Engineer: The target is a blue (type 1) copper domain-containing protein, or possibly one domain of it: MLQTNVTVNIEKFSFPVEVRVKKGTTVTWTNRDSAGHTVTSDAGAFGSALLDTGSSFSFTFDTVGRFPYHCAPHPSMTGTVVVE

The starting nanobody, numbered sequentially rather than by an antibody scheme, is: QVQLQESGGGLVQAGGSLRLSCAASGGTSSIRLTGWFRQAPGKEREFVAASGRRGGGTYYADSVRGRFTISRDNAKNTVYLEMNSLKPEDTAVYYCAATTKYLFRVSKPEGYDFWGQGTQVTVSS

Folding the sequences together gives this model.
């Protein structure tokens, strides 16, 4: 199966504002901060446990749409995955 | 009561591959995440990988990302760890672990409620 993989670093208490991917892409978030972070969908479509430094969370986006998310412990850290 | 049984360990040459299985039985409907830890002699148990149910995604430690793949078969209540490009440093007892918790530190053993007995993986040079 041909799937695109996209890597996102969580660093400096921030997510990229927007990541655009094709339907079926796996997005992997890797925590590069010393603080723990989550990748928590605003609408509940996905959610990670607390990622320690160096840990990664991956989710495959099979539905077209916009998927805003945040870090639960740091709610001002936000981003959006746009699936086309 | 949830029980976890590992299988698939063994001896393999460096550069080789193994597939570990963790079958869950008992009251498994409450399990939210199942994963793998490993422990080499004289070292602390370290996180390897985990798979969550329904939107819970997958997780990897930095040391195995790109070489190991975790997957699950919900019909069999089984989680698999495909280990590729194995190195002697991967030699350890591999433990399956599962949790019913929603918020916990994925890499910390304290977050996991159930543990298997372990399966030995030995990677020779």
């Amino acid at each position: 199966m041909l799937q695109t993989n996209v890597t996102v670093n969580i660093e400096k208490f921030s997510f990229p504002v927007e990541v655009r991917v094709k339907k079926g892409t796996t997005v992997t978030w890797t925590n590069r901060d010393s603080a723990g972070h989550t990748v928590t969908s605003d609408a509940g479509a996905f959610g990670s446990a607390l990622l320690d430094t160096g840990s990664s969370f991956s989710f495959t986006f099979d539905t077209v749409g916009r998927f805003p998310y945040h870090c639960a412990p740091h709610p001002s850290m936000t981003g959006t995955v746009v699936v086309e | 009561q949830v029980q976890l049984q590992e299988s698939g360990g063994g001896l393999v040459q460096a550069g080789g591959s193994l597939r570990l299985s963790c079958a869950a039985s008992g009251g498994t409907s409450s399990i939210r995440l199942t994963g793998w830890f490993r422990q080499a002699p004289g070292k602390e148990r370290e996180f390897v990988a985990a798979s969550g149910r329904r939107g819970g995604g997958t997780y990897y430690a930095d040391s195995v990302r790109g070489r190991f793949t975790i997957s699950r078969d919900n019909a069999k209540n089984t989680v698999y760890l495909e280990m590729n490009s194995l190195k002697p440093e991967d030699t350890a007892v591999y433990y399956c672990a599962a949790t019913t918790k929603y918020l916990f530190r994925v890499s910390k053993p304290e977050g996991y409620d159930f543990w298997g007995q372990g399966t030995q993986v030995t990677v020779s040079s």

How does it sit?

Analyst: Its CDR2 and nearby framework lie along the target's strands, with backbone hydrogen bonds from binder G55, T58 and Y60 to target G47, S58 and S56 respectively. Binder Y59 rests against target S48, A49, L51 and F57, and binder D62 forms a salt bridge with target R32. CDR3 covers the target loop from A49 to D52. Every structure and effect here is computed, drawn from predictions of the interface rather than from measurement.

Engineer: What comes of G to M at position 56, T to R at 58 and R to W at 105?

Analyst: Predicted affinity rises sharply, making this the working design. In CDR3, W105 gives up the arginine's salt bridge with target D52 but spreads across G36, L50, L51 and D52, plausibly a good surface for a broad ring. In CDR2, R58 keeps its backbone bond and adds a hydrogen bond to target T60, while M56 only grazes the target. Binder L103 also gains contact with target L50, and binder R65 loses its bond to G54. No single substitution can take the credit.

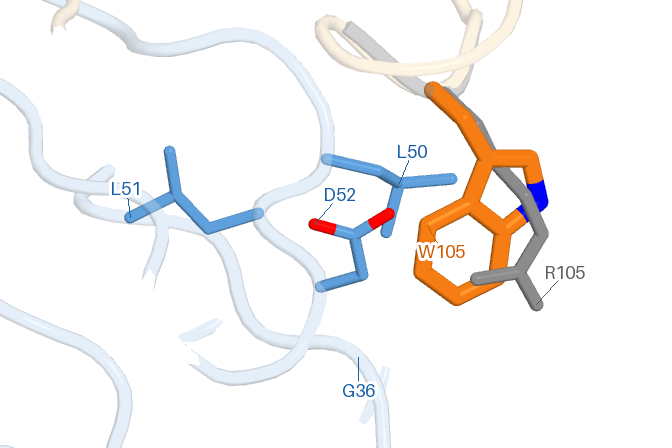
R to W at position 105 beside target G36, L50, L51 and D52, with the old side chain gray, the new one orange and the target blue. Throughout, dashed lines are the polar contacts of just the one model drawn; the text follows the consensus of the predictions, so the two can differ.

Engineer: And G to V at position 55?

Analyst: This raises predicted affinity and is carried forward. The CDR2 backbone still bonds to target G47, and valine now leans on A45, probably adding nonpolar contact that glycine cannot offer.

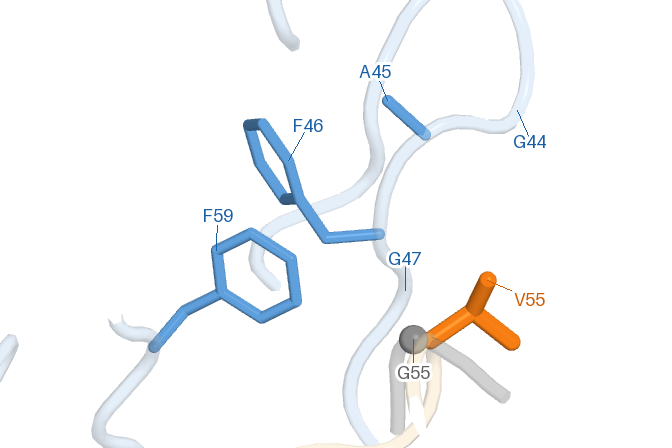
G to V at position 55, near target A45, F46 and G47.

Engineer: How about G to N at position 57, Y to H at 59 and S to G at 107?

Analyst: Predicted affinity falls steeply, so the working design stays. With no reliable pose, I can only reason from the old contacts. Binder G57 lies lightly against target F57, S58 and F59, Y59 fills a largely nonpolar patch, and S107 bonds to target D52. Any of these could be disturbed.

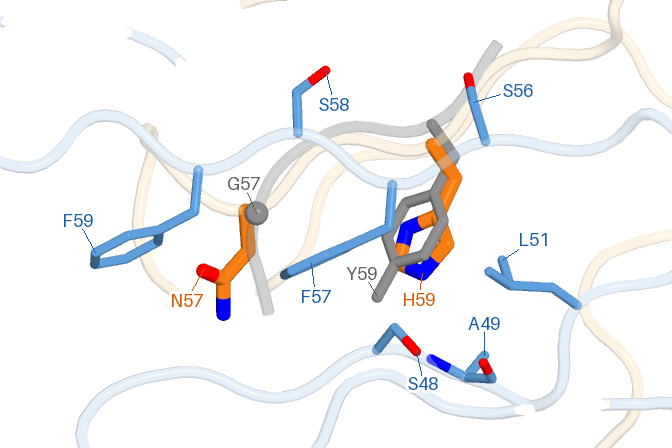
Y to H at position 59 and G to N at 57, with target S48, A49, L51 and F57.

Engineer: What about R to H at position 54, V to Q at 55 and G to R at 57?

Analyst: There is a large fall in predicted affinity, and the complex cannot be placed with confidence. Binder R54 only brushes target F59. Glutamine makes the side chain next to target A45 polar, and arginine may crowd the strand beside position 57, but these effects cannot be separated.

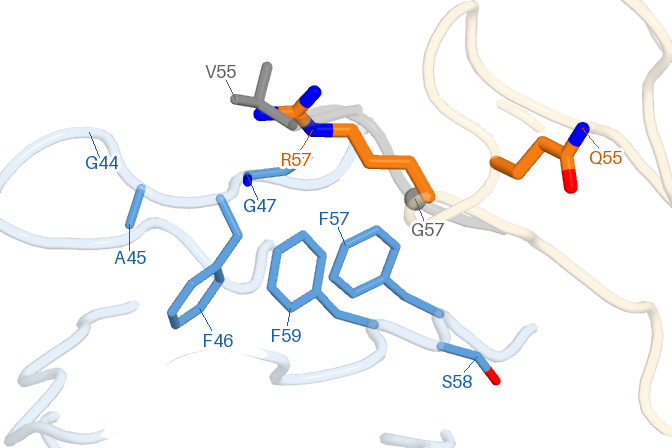
G to R at position 57 and V to Q at 55, with target A45, G47, F57 and F59.

Engineer: Take Y to L at position 59 alone.

Analyst: Predicted affinity drops far below the working design's, with no dependable pose. Tyrosine both covers the patch around target L51 and F57 and hydrogen-bonds to the A49 backbone. Leucine lacks the ring and the hydroxyl, so being hydrophobic is apparently not enough.

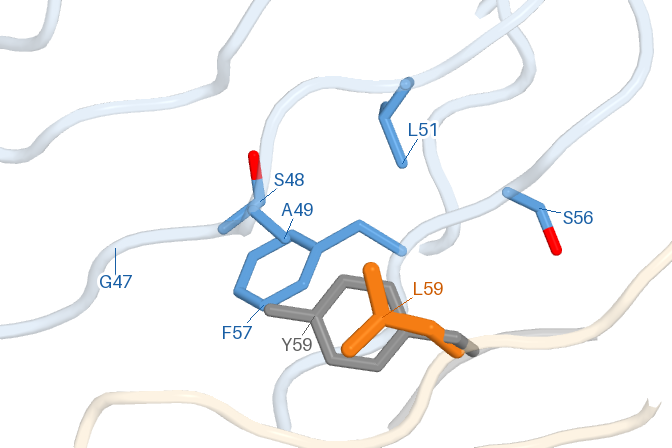
Y to L at position 59, among target S48, A49, L51 and F57.

Engineer: What does W to G at position 105 do?

Analyst: It lowers predicted affinity, and tryptophan stays. Glycine merely skims target L50 and D52 and loses G36 and L51. A new backbone bond from binder S107 to target D52 does not compensate, suggesting that the ring's coverage matters.

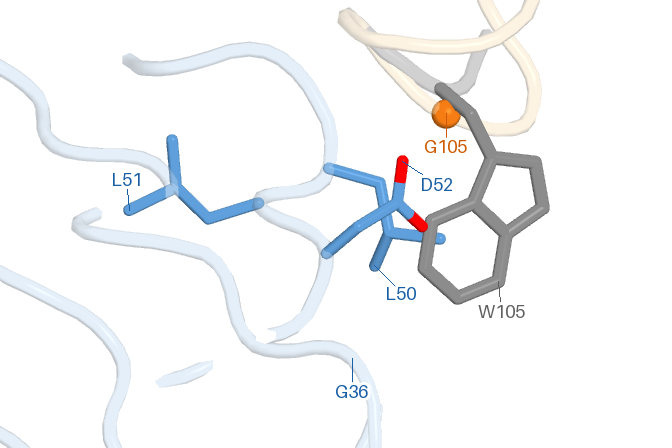
W to G at position 105, against target G36, L50, L51 and D52.

Engineer: And G to S at position 57?

Analyst: Predicted affinity falls heavily, and no trustworthy pose emerges. Glycine makes little contact here, so its value may lie in leaving room beside the target strand, or in allowing a backbone shape that serine disfavors.

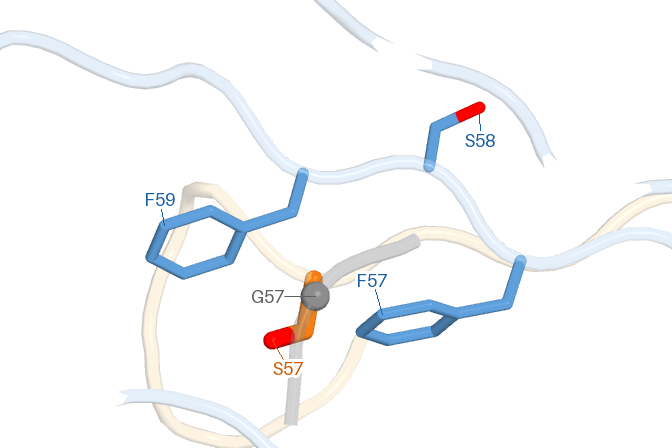
G to S at position 57, beside target F57, S58 and F59.

Engineer: Consider W to N at position 105, S to R at 107 and K to Y at 108.

Analyst: Together they bring a steep fall in predicted affinity. The tryptophan's broad contact goes, as does the serine hydroxyl near target D52, which K108 only grazes in the working design. Arginine might seem a natural partner for that aspartate, but the pose is too uncertain to show a pairing.

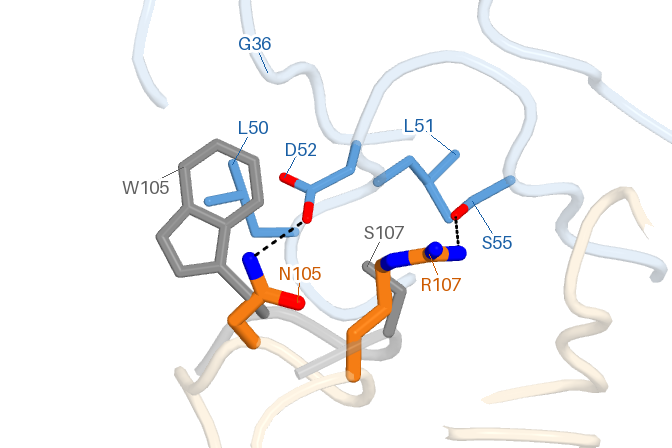
W to N at position 105 and S to R at 107, with target L50, L51 and D52.

Engineer: What follows from R to H at position 54, Y to I at 59 and V to I at 106?

Analyst: Predicted affinity is much lower, with no credible placement. Isoleucine at 59 probably shares leucine's shortcomings. Binder V106 bonds to the target L50 backbone and touches L51, but whether it tolerates an extra carbon remains open.

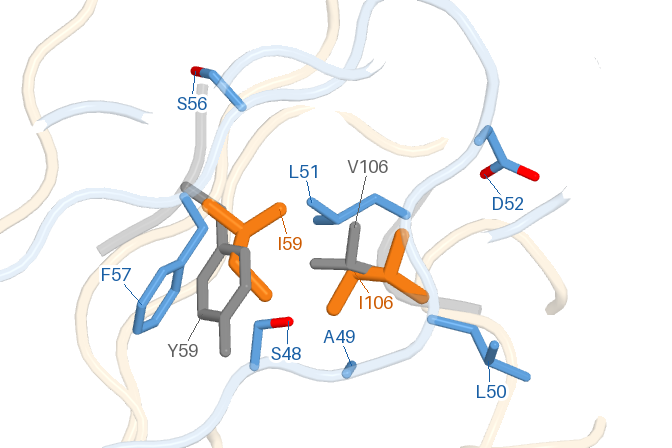
Y to I at position 59 and V to I at 106, near target A49, L50, L51 and F57.

Engineer: How does S to A at position 107 fare?

Analyst: Predicted affinity rises, and alanine joins the working design. Where serine hydrogen-bonds to target D52, alanine bonds through its backbone and also nestles against that residue. The hydroxyl seems dispensable, and a methyl may fit more snugly.

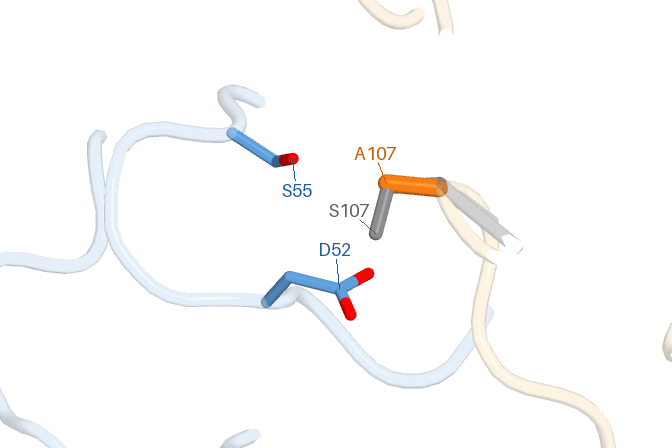
S to A at position 107, with target D52 and S55.

Engineer: What of V to N at position 55, G to N at 57 and F to Y at 104?

Analyst: The set sends predicted affinity far down and leaves the pose unresolved. In the working design, V55 touches target A45 and F46, and F104 touches A49. Both nonpolar contacts receive more polar side chains while position 57 loses its glycine, so the cause is ambiguous.

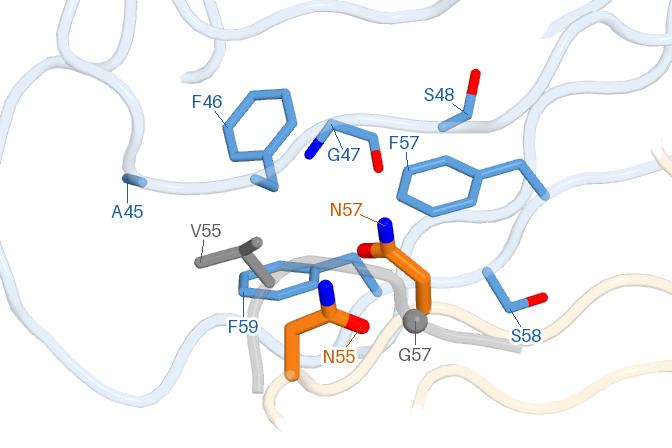
V to N at position 55 and G to N at 57, laid onto the earlier design's pose, with target A45, F46 and F57.

Engineer: And M to Y at position 56, R to H at 58 and V to Y at 106?

Analyst: Again predicted affinity falls a long way, without a convincing pose. Histidine may not reach target T60 as arginine does, and tyrosine may be too bulky for the valine's place against target L51. Position 56 has only glancing contacts, which explain little.

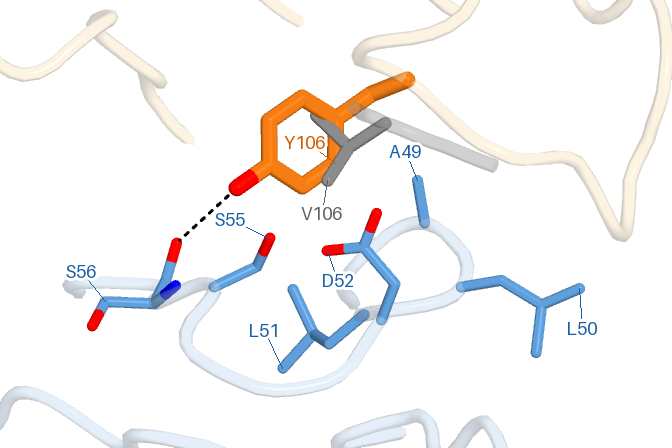
V to Y at position 106, beside target A49, L50, L51 and D52.

Engineer: Suppose we have M to G at position 56, F to Y at 104 and W to P at 105.

Analyst: A large drop in predicted affinity follows, and no placement is reliable. Proline removes the tryptophan ring and could distort CDR3 between residues 104 and 106, which both bond to the target L50 backbone. The other substitutions may contribute too.

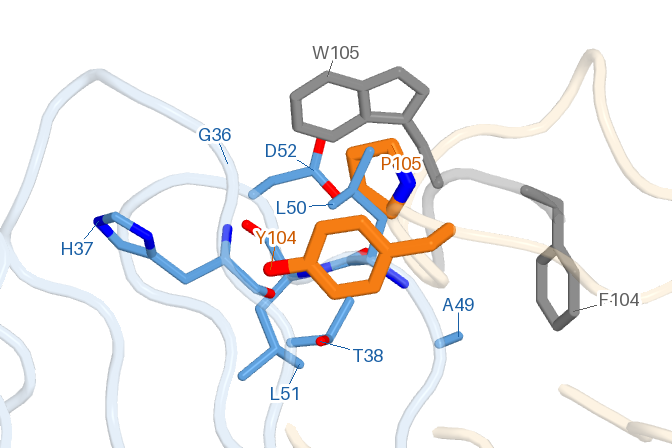
F to Y at position 104 and W to P at 105, laid onto the earlier design's pose, with target G36, A49, L50 and D52.

Engineer: What about G to S at position 57, now with A107 present?

Analyst: Predicted affinity again falls sharply, but this time there is a pose to read. Serine presses on target F57 and binder M56 meets target F59, while binder V55 loses A45, F46 and its backbone bond to G47. Even a small side chain seems to push the neighboring CDR2 residues out of place.

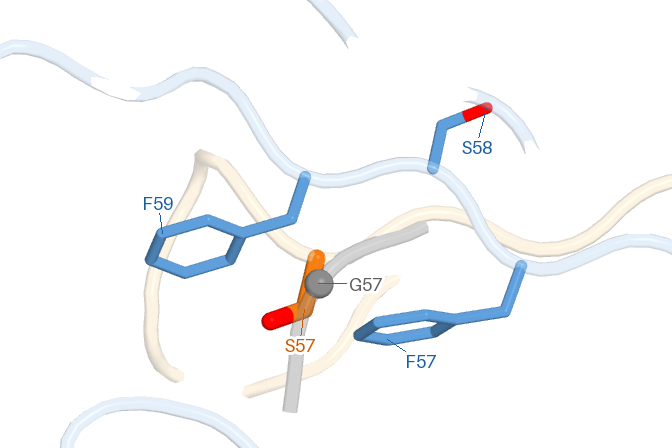
G to S at position 57, with target F57, S58 and F59.

Engineer: And Y to V at position 59?

Analyst: It cuts predicted affinity severely and yields no secure pose. Like leucine and isoleucine, valine offers neither a flat ring for the patch nor a hydroxyl for the target A49 backbone. Which loss matters more is unresolved.

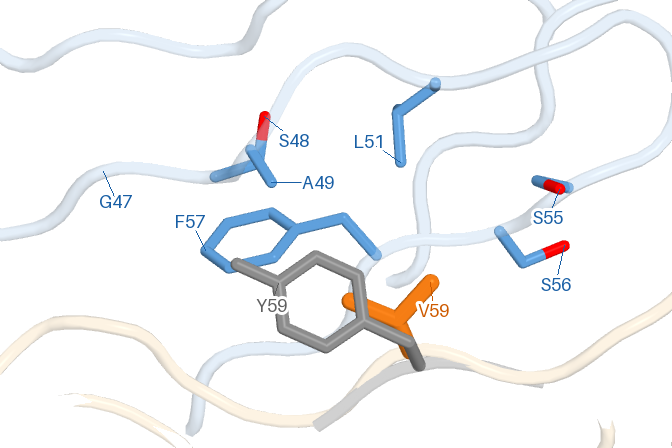
Y to V at position 59, near target S48, A49, L51 and F57.

Engineer: What happens with F to Y at position 104 by itself?

Analyst: Predicted affinity falls, so phenylalanine is retained. Tyrosine keeps the backbone bond to target L50 but loses contact with A49, perhaps because accommodating the hydroxyl shifts the ring.

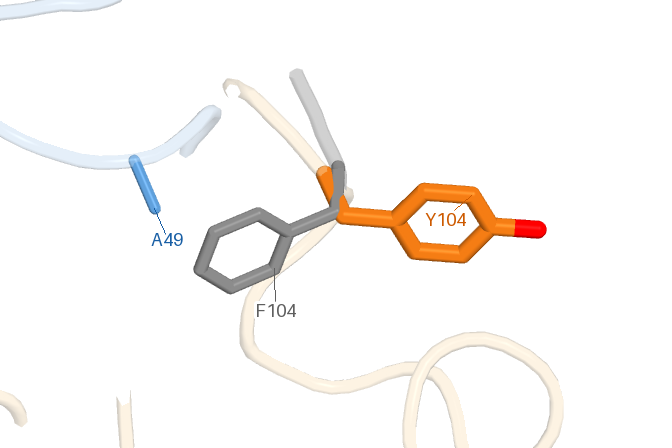
F to Y at position 104, next to target A49.

Engineer: Which candidate is best overall?

Analyst: The one carrying V55, M56, R58, W105 and A107. Its predicted affinity is far above the start's, and its modelled interface is confident, with binder K108 now forming a salt bridge to target D52. Its sequence is: QVQLQESGGGLVQAGGSLRLSCAASGGTSSIRLTGWFRQAPGKEREFVAASGRRVMGRYYADSVRGRFTISRDNAKNTVYLEMNSLKPEDTAVYYCAATTKYLFWVAKPEGYDFWGQGTQVTVSS

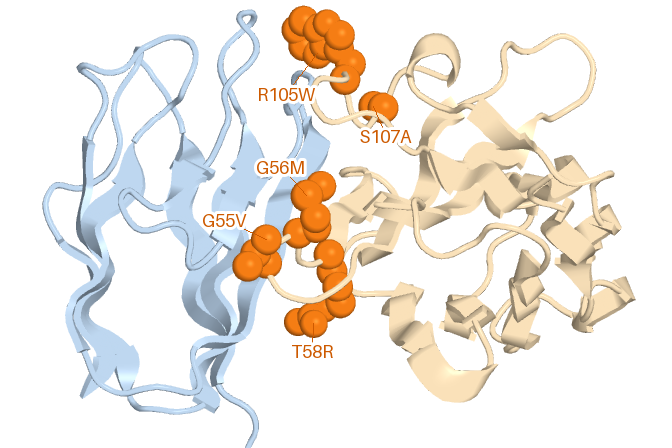
The whole final complex, with the target pale blue, the binder pale orange and side chains that differ from the start as orange spheres.

Engineer: So what does this target want from a binder?

Analyst: The predictions favor backbone bonds from binder positions 55, 58 and 60 to the target's strands, and from 104 and 106 to target L50. Around these, they favor nonpolar valine at 55, glycine at 57 and tyrosine at 59 in CDR2, then phenylalanine at 104, broad tryptophan at 105 and small alanine at 107 in CDR3. Binder R58, D62 and K108 supply polar contacts, though their individual worth is untested. The predictions argue against even a small side chain at 57, aliphatic replacements at 59, a hydroxyl at 104 and stripping the ring from 105.